# Editing a minibinder against a Solanaceae SKP1-like protein

The target was an SKP1-like protein from Solanaceae.

Target sequence: MAASSSASTAASAEKKMLILKSSDGDEFQLEEKAVVQSITIKNMVEDDYTLIPLPNVDTKNLTKVTEYLKMHADEKTESNKEEIEKFDKEFVNATFQDLFELVLAANYLDIKGLMDLLCQAIADRIKNKSYKAVRKIFNITNDYTPEEEEEVRKEHEWAHEGVEWDESTD

Starting binder: MKEEYTYKEVLKLLIERGFEKYPNDGKKRAKYVAKKLKYILKRINPEAEYVPREELEELFKEFDELFKNQ

In silico complex, binder last:
Amino acid sequence: MAASSSASTAASAEKKMLILKSSDGDEFQLEEKAVVQSITIKNMVEDDYTLIPLPNVDTKNLTKVTEYLKMHADEKTESNKEEIEKFDKEFVNATFQDLFELVLAANYLDIKGLMDLLCQAIADRIKNKSYKAVRKIFNITNDYTPEEEEEVRKEHEWAHEGVEWDESTD
Amino acid sequence: MKEEYTYKEVLKLLIERGFEKYPNDGKKRAKYVAKKLKYILKRINPEAEYVPREELEELFKEFDELFKNQ
């Protein structure tokens, strides 16, 4: 057991606190129960680390990630269900770019609940929008000439062919 | 020929495919996009800056086959 080594810097917080360090060098202190929602971080905790550098997650995204981890650290009960649902709805009230950056951070950290929330939020944002509107949101310009547009389409043709079931009868 | 893709480009291709398959059904489109995004992200290397084309092609084919039967 690494209990004696856990008396290091992070042990200044009495209750199994860990420090996450963003790629920008900012530090976030969280309880162990919050950070083990990340399989990536859980593996580091099991290796007796109490200061956990996250070189792939900047401060902007780690701020949001740690907010999620704290809110979801305890099991969902009838007493906190409404609070969690309200938090989640406000949490995903962000731009497409912000949501996508967060989903990449959640995937790197292997936080399943956050991944599920963010992927659904991204999908819901396109549910009632035209393709033209979505292209504007993703900053996908269509200023190409017809020849340029065809060239781009040919380059990515494989993404549009997939294994066909009978979709053409739509 | 483009041999590798950023994650933003992967999302773009995935969304374009969703509109191709479900141009008029926003509910099916959203379900398709959400499930496909999760499927792909869980199976690519999260530490890599790019996704190789061959790997992405296989994942697109695999998912579309699975989703059709689900």

All structures and effects described here were predicted by computation rather than measured.

## Trial 1: histidine in place of Phe19

The sequence containing histidine in place of the binder's Phe19 was predicted to bind far more loosely than the starting design, which remained the current lead. Phe19, in the first helix, had rested against the target's Ile126, Ser130, Tyr131 and Val134. The variant could not be placed reliably, suggesting that a smaller, more polar ring suited this largely hydrophobic patch poorly.

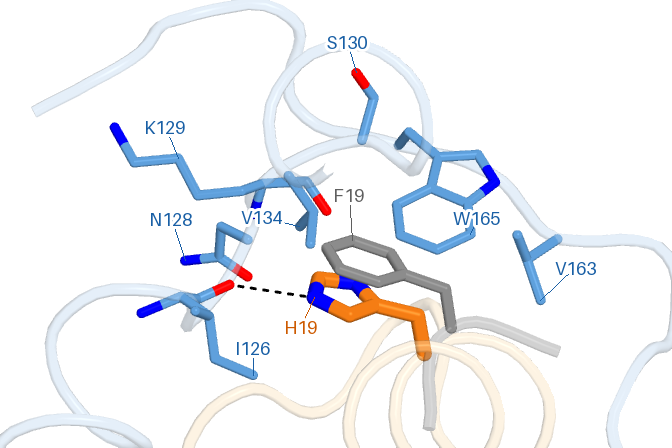
Histidine (orange) in place of Phe19 (gray), with target residues in blue, including Ile126, Ser130 and Val134. Each close-up shows one of several predicted models, with close polar atoms joined by dashes; a bond that most other predictions lack is treated as absent in the text.

## Trial 2: proline in place of Lys2, tyrosine in place of Lys27

One would expect this variant to bind far more weakly than the current lead. Lys2, in the binder's opening loop, had touched the target's Glu155 and formed a backbone hydrogen bond to it, while Lys27, in the second helix, grazed the target's Lys127. No dependable binding arrangement emerged. Proline lacks a backbone hydrogen to donate, but neither edit could be blamed individually.

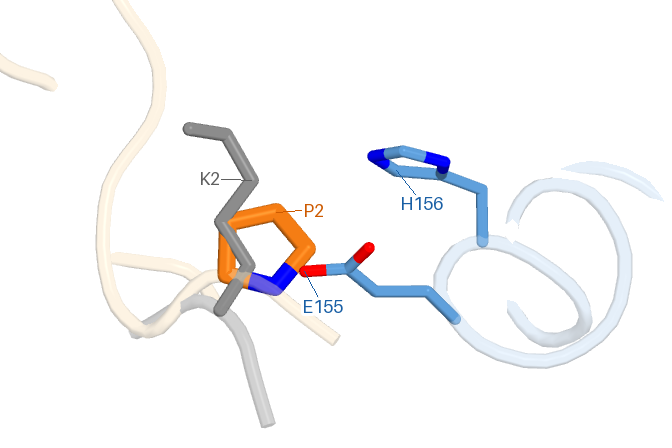
Proline in place of Lys2, overlaid on the earlier pose near the target's Glu155 and His156.

## Trial 3: lysine in place of Leu37

The form with lysine in place of Leu37 performed far worse than the current lead in the predictions. This leucine in the binder's second helix had packed against the target's Cys119 and Ile122. The variant's position was uncertain, plausibly because burying a charge among nonpolar side chains is costly.

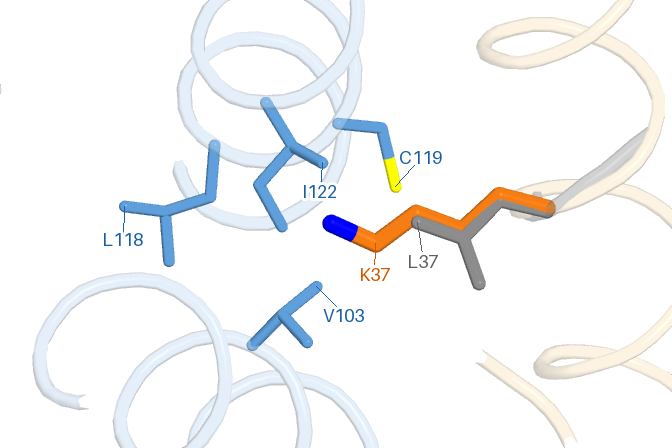
Lysine in place of Leu37, overlaid on the earlier pose near the target's Cys119 and Ile122.

## Trial 4: glutamine in place of Lys8

Predicted binding improved with glutamine in place of Lys8, and this variant became the current lead. From the binder's first helix, lysine had only brushed the target's Gln97, Phe100 and Phe138. Glutamine hydrogen-bonded to Gln97 and lay against Phe100. A neutral amide probably suited this spot because it could pair with a polar neighbour without bringing a charge near the aromatic rings.

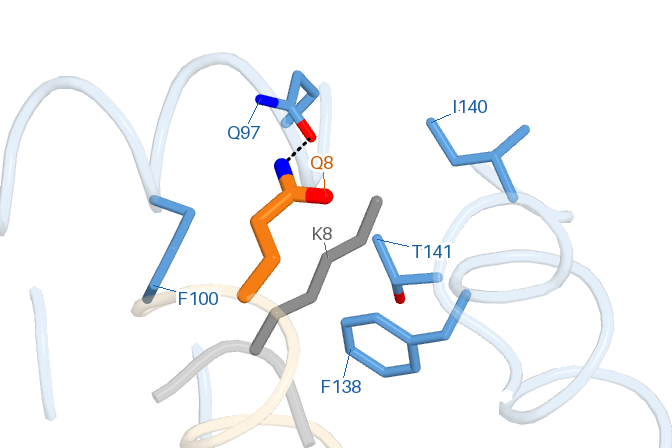
Glutamine in place of Lys8, with the target's Gln97, Phe100 and Phe138.

## Trial 5: serine in place of Pro23, tyrosine in place of Leu37

With these edits in place, modelled binding fell far below that of the current lead, and no trustworthy complex was found. The binder's Pro23, in a loop, had made no lasting target contact, whereas Leu37 had met the target's Cys119 and Ile122. Tyrosine may have been too bulky or polar there, though losing proline could also have loosened the loop.

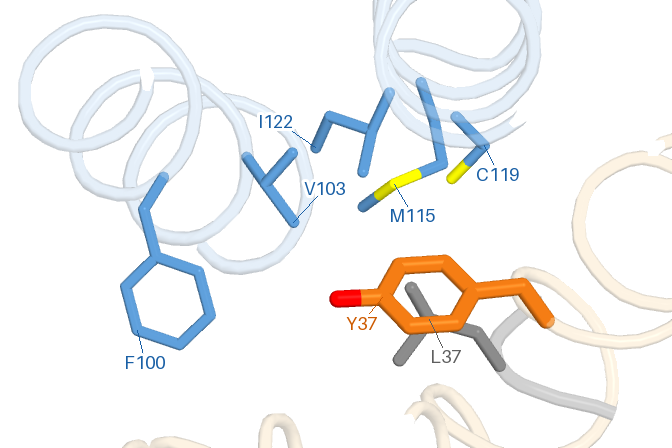
Tyrosine in place of Leu37, with the target's Val103, Met115, Cys119 and Ile122.

## Trial 6: aspartate in place of Gly26, phenylalanine in place of Arg29

Next to the current lead, this variant was predicted to bind far worse, and its placement was unreliable. In the binder's second helix, Gly26 had skimmed the target's Lys127, while Arg29 lay on Ile126 and hydrogen-bonded to the Lys127 backbone. Phenylalanine's side chain could not supply that bond, but the aspartate may have contributed too.

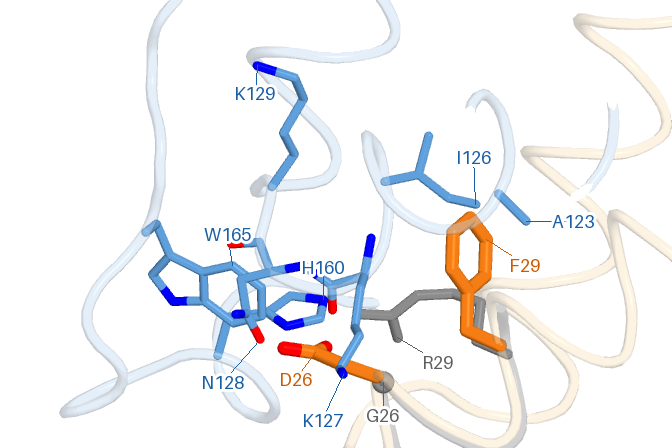
Aspartate in place of Gly26 and phenylalanine in place of Arg29, overlaid on the earlier pose near the target's Ile126 and Lys127.

## Trial 7: valine in place of Pro23, isoleucine in place of Val33

The sequence containing these edits was computed to bind far more loosely than the current lead, with no convincing fit to the target. Val33, in the binder's second helix, had nestled against the target's Ala123 and Ile126, where even one extra carbon might have caused crowding. However, this was also the second large loss involving Pro23, so the cause stayed open.

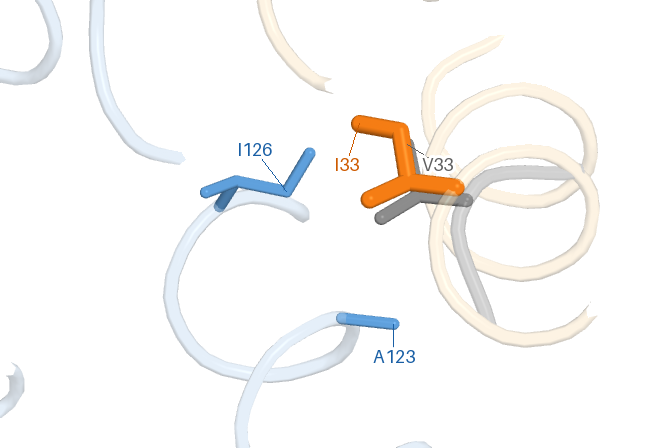
Isoleucine in place of Val33, overlaid on the earlier pose near the target's Ala123 and Ile126.

## Trial 8: leucine in place of Lys42, isoleucine in place of Glu47

One would expect this variant to bind more weakly than the current lead. At the binder's position 42, in the second helix, both side chains only grazed the target's Asn107. In the following loop, isoleucine touched the target's Tyr108 as glutamate had, but neighbouring Pro46 lost its contact with that ring. A shifted loop was a possible cause, attributable to neither edit alone.

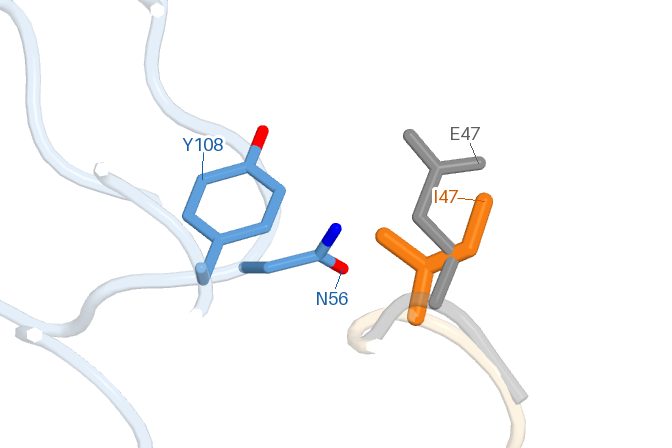
Isoleucine in place of Glu47, with the old binder overlaid on the new pose near the target's Asn56 and Tyr108.

## Trial 9: arginine in place of Lys12, glutamate in place of Lys27

This form performed better than the current lead in the predictions, and replaced it, carrying glutamine 8 along. In the binder's first helix, arginine kept lysine's contact with the target's Phe138 and added a salt bridge to Glu149. At position 27, glutamate turned a meeting of like charges with the target's Lys127 into another salt bridge. The binder's Lys2 also gained packing on the target's Glu155, and Tyr5 a hydrogen bond to that glutamate's backbone. Better charge pairing was a likely explanation, although the two edits were not separated.

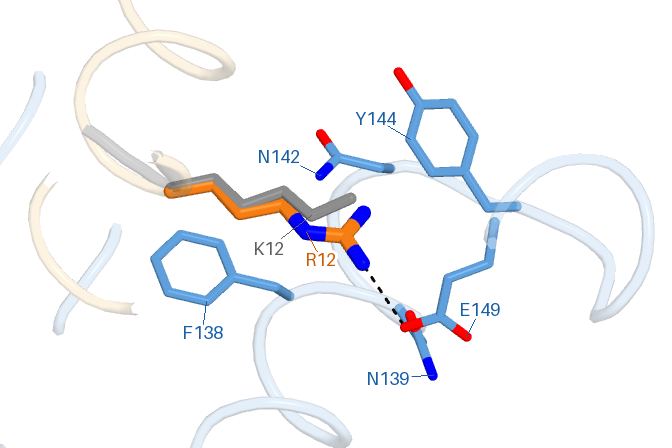
Arginine in place of Lys12, with the old binder overlaid on the new pose near the target's Phe138 and Glu149.

## Trial 10: histidine in place of Phe19

Predicted binding was severely impaired with histidine in place of Phe19 in the current lead. This time the binder could be positioned, and histidine kept only the target's Tyr131, giving up Ile126, Ser130 and Val134. That supported the inference that phenylalanine mattered for its broad nonpolar packing.

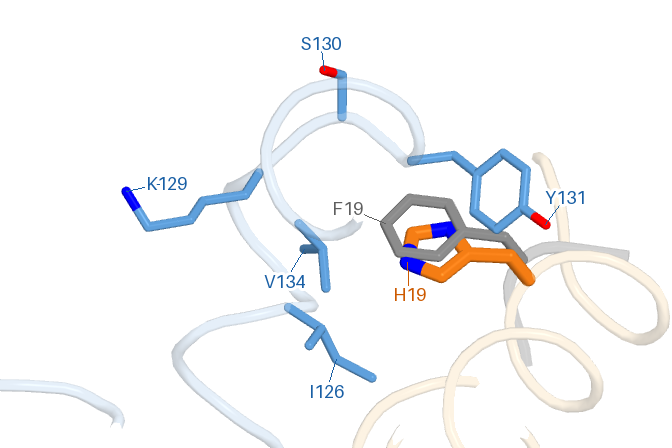
Histidine in place of Phe19, with the target's Ile126, Ser130, Tyr131 and Val134.

## Trial 11: histidine in place of Phe19, serine in place of Ala34

With these edits in place, computed binding fell far below that of the current lead. Histidine touched the target's Ile126 and Tyr131 and hydrogen-bonded to the Lys129 backbone, but lost Ser130 and Val134. In the second helix, serine only brushed the target's Cys119, Gln120 and Ala123, where alanine had packed on Gln120. The binder's Leu37 also left the target's Ile122, and its Lys42 neared the like-charged Lys112. Histidine alone had already been very costly, so serine's share was unclear.

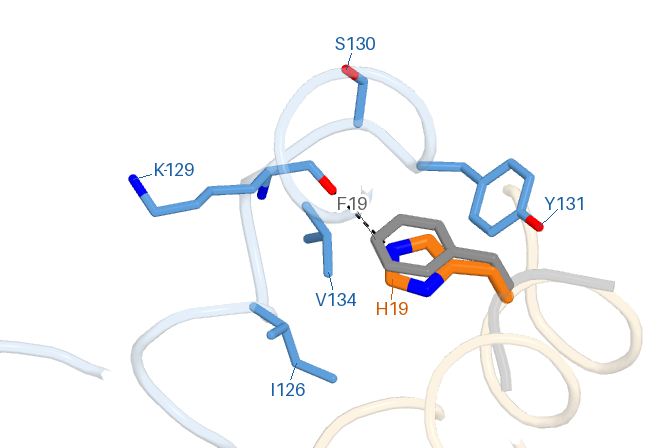
Histidine in place of Phe19, with the target's Ile126, Lys129 and Tyr131.

## Trial 12: glutamate in place of Asn24

Next to the current lead, the variant with glutamate in place of Asn24 was predicted to bind about equally well, and it was not kept. This binder loop position had scarcely reached the target's Thr169, and glutamate found no steady partner. There was apparently little to lose.

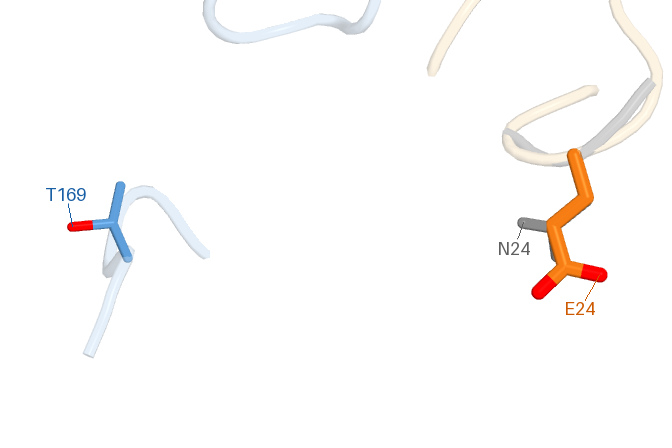
Glutamate in place of Asn24, with the target's Thr169.

## Trial 13: alanine in place of Glu9

The sequence containing alanine in place of Glu9 bound about as tightly as the current lead in the modelling, and was not adopted. The binder's first helix lost a hydrogen bond to the target's Tyr144, and the contacts with Glu155 gained in trial 9 disappeared. These interactions therefore seemed to add little, as is common for polar contacts that compete with water.

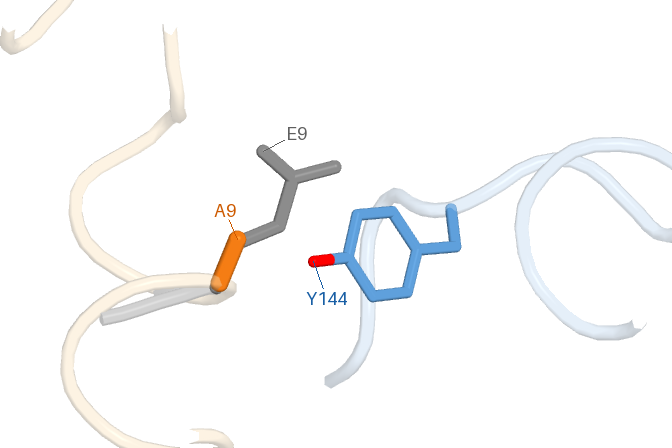
Alanine in place of Glu9, with the target's Tyr144.

## Trial 14: arginine in place of Glu16, lysine in place of Phe60

One would expect this variant to bind far more weakly than the current lead. Glu16, in the binder's first helix, had lain against the target's Tyr131, and Phe60, in the third, against Trp158 and Ala159. No reliable complex emerged. Either the charge reversal or the loss of aromatic packing could have been responsible.

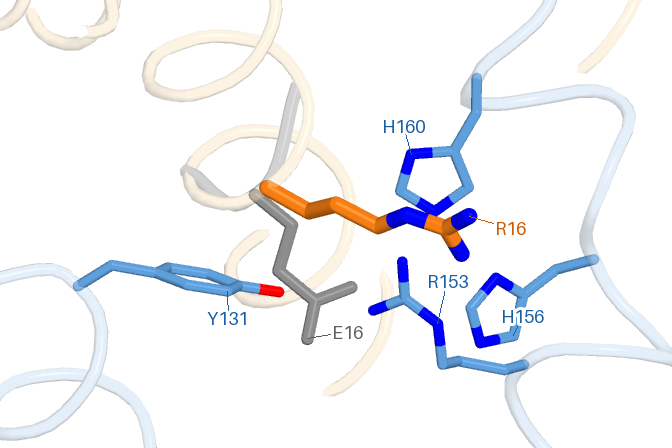
Arginine in place of Glu16, overlaid on the earlier pose near the target's Tyr131, Arg153 and His160.

## Trial 15: valine in place of Glu47

The form with valine in place of Glu47 was predicted to perform on a par with the current lead, which stayed. Valine preserved the contact with the target's Tyr108. Elsewhere, the binder's Lys42 gained a salt bridge to the target's Asp110, while Glu9 lost its bond to Tyr144. Position 47 seemed not to need a charge, hinting that trial 8's loss came from the other edit or from isoleucine's extra bulk.

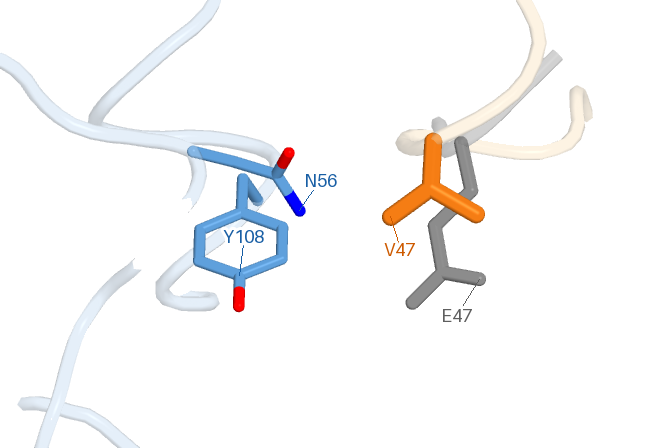
Valine in place of Glu47, with the target's Asn56 and Tyr108.

## Trial 16: glutamate in place of Leu56

Modelled binding was severely impaired with glutamate in place of Leu56, relative to the current lead, and the variant's placement was uncertain. Leu56, in the binder's third helix, had been one of several side chains surrounding the target's Trp158. A carboxylate was probably a poor substitute for a nonpolar surface against that ring.

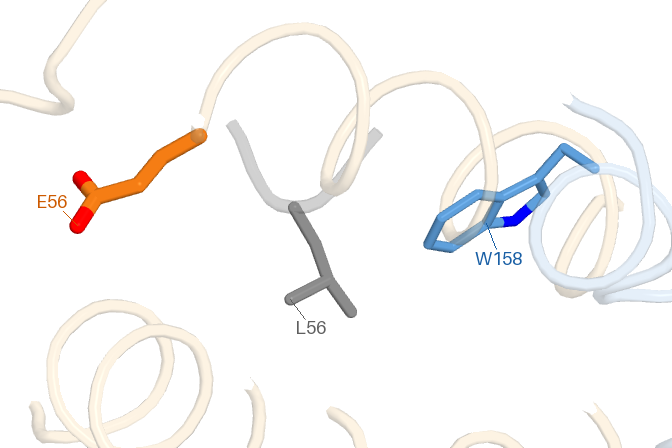
Glutamate in place of Leu56, overlaid on the earlier pose near the target's Trp158.

## Trial 17: leucine in place of Tyr7, histidine in place of Phe19

With these edits in place, predicted binding fell far below that of the current lead. In the binder's first helix, leucine kept tyrosine's contact with the target's Leu104 but lost Phe100. Histidine bonded to the target's Lys129 backbone and touched Tyr131 and Val134, but missed Ile126 and Ser130. The binder's Tyr5, Arg12 and Leu37 each lost an interaction too. Again, a new hydrogen bond did not appear to replace phenylalanine's packing, and leucine's own effect remained unknown.

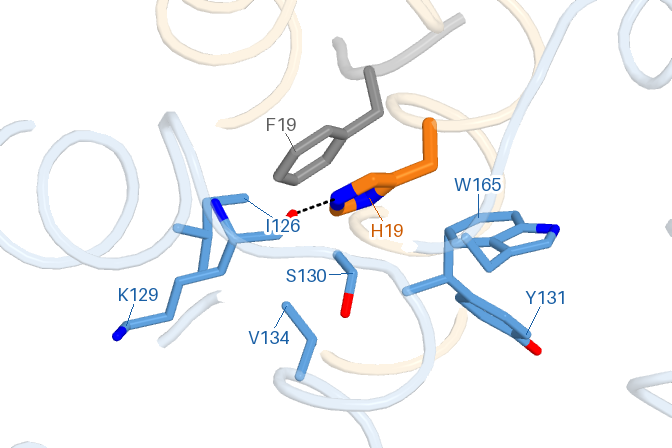
Histidine in place of Phe19, with the target's Lys129, Tyr131 and Val134.

## Trial 18: methionine in place of Leu11

Next to the current lead, the variant with methionine in place of Leu11 was computed to bind worse. From the binder's first helix, leucine had met the target's Phe96, Phe100 and Phe138. Methionine kept Phe100 but traded the other rings for Val103 and Leu104, and the binder's Lys2, Tyr7 and Glu9 each lost a contact. Both side chains are hydrophobic, so leucine's branched shape probably made the difference.

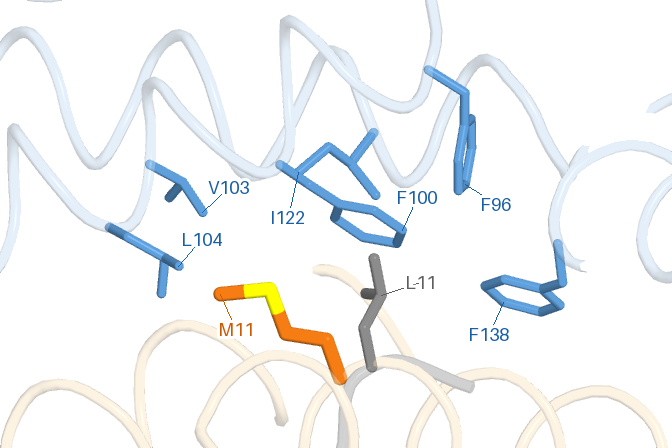
Methionine in place of Leu11, with the target's Phe96, Phe100, Val103, Leu104 and Phe138.

## Trial 19: lysine in place of Arg29

The sequence containing lysine in place of Arg29 was predicted to bind more loosely than the current lead. Lysine still lay on the target's Ile126 but lost the hydrogen bond to the Lys127 backbone. The binder's Lys38 gained packing on the target's Asp116, while Tyr5, Glu9 and Arg12 each lost an interaction. Positive charge alone seemed insufficient, pointing to arginine's reach and hydrogen-bonding geometry.

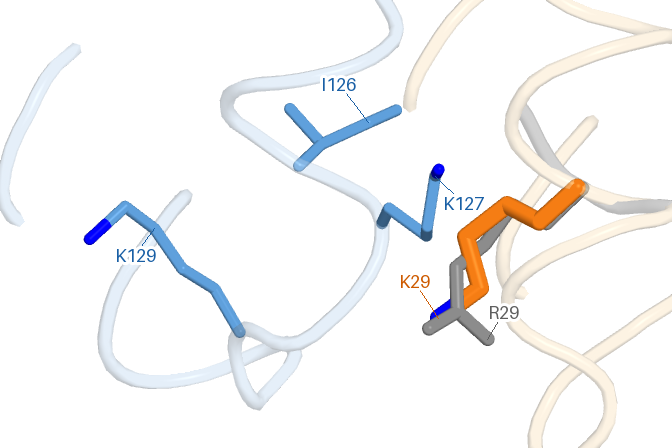
Lysine in place of Arg29, with the target's Ile126, Lys127 and Lys129.

## The final design

The best design came from trial 9 and carried glutamine in place of Lys8, arginine in place of Lys12 and glutamate in place of Lys27. It was predicted to bind far better than the starting design, with a confidently modelled interface.

Final binder: MKEEYTYQEVLRLLIERGFEKYPNDGEKRAKYVAKKLKYILKRINPEAEYVPREELEELFKEFDELFKNQ

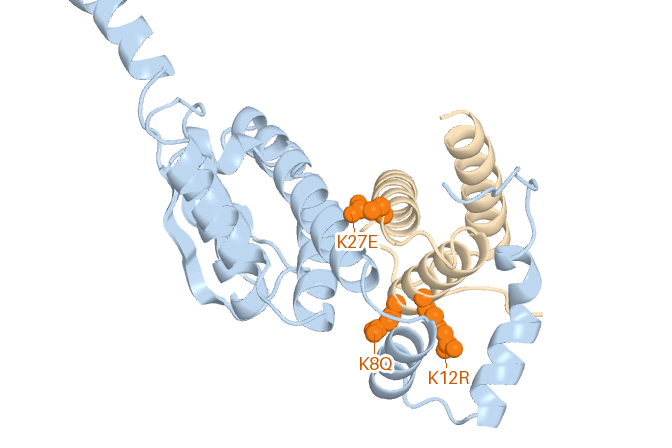
The final complex, with the target pale blue, the binder pale orange and the changed side chains as orange spheres.

## What this target wants from a binder

The predictions favored well-fitted hydrophobic side chains at the heart of the interface: the binder's Leu11 among the target's Phe96, Phe100 and Phe138, Phe19 against Ile126, Tyr131 and Val134, Leu37 against Cys119 and Ile122, and Leu56 against Trp158. Keeping the binder's Pro23, Val33 and Phe60 also looked prudent, though they were only changed alongside other residues.

Around that core, they favored polar groups with specific partners: glutamine at binder position 8 for the target's Gln97, arginine at 29 for the Lys127 backbone and, tested as a pair, arginine at 12 and glutamate at 27 for Glu149 and Lys127. Binder positions 9, 24 and 47 each tolerated a lone edit without predicted gain.

The edits to avoid were histidine at 19, lysine at 37 and glutamate at 56, all of which put polarity into hydrophobic contacts. Even the conservative methionine at 11 and lysine at 29 weakened predicted binding, suggesting that this target wanted the fitting shape as well as the fitting chemistry.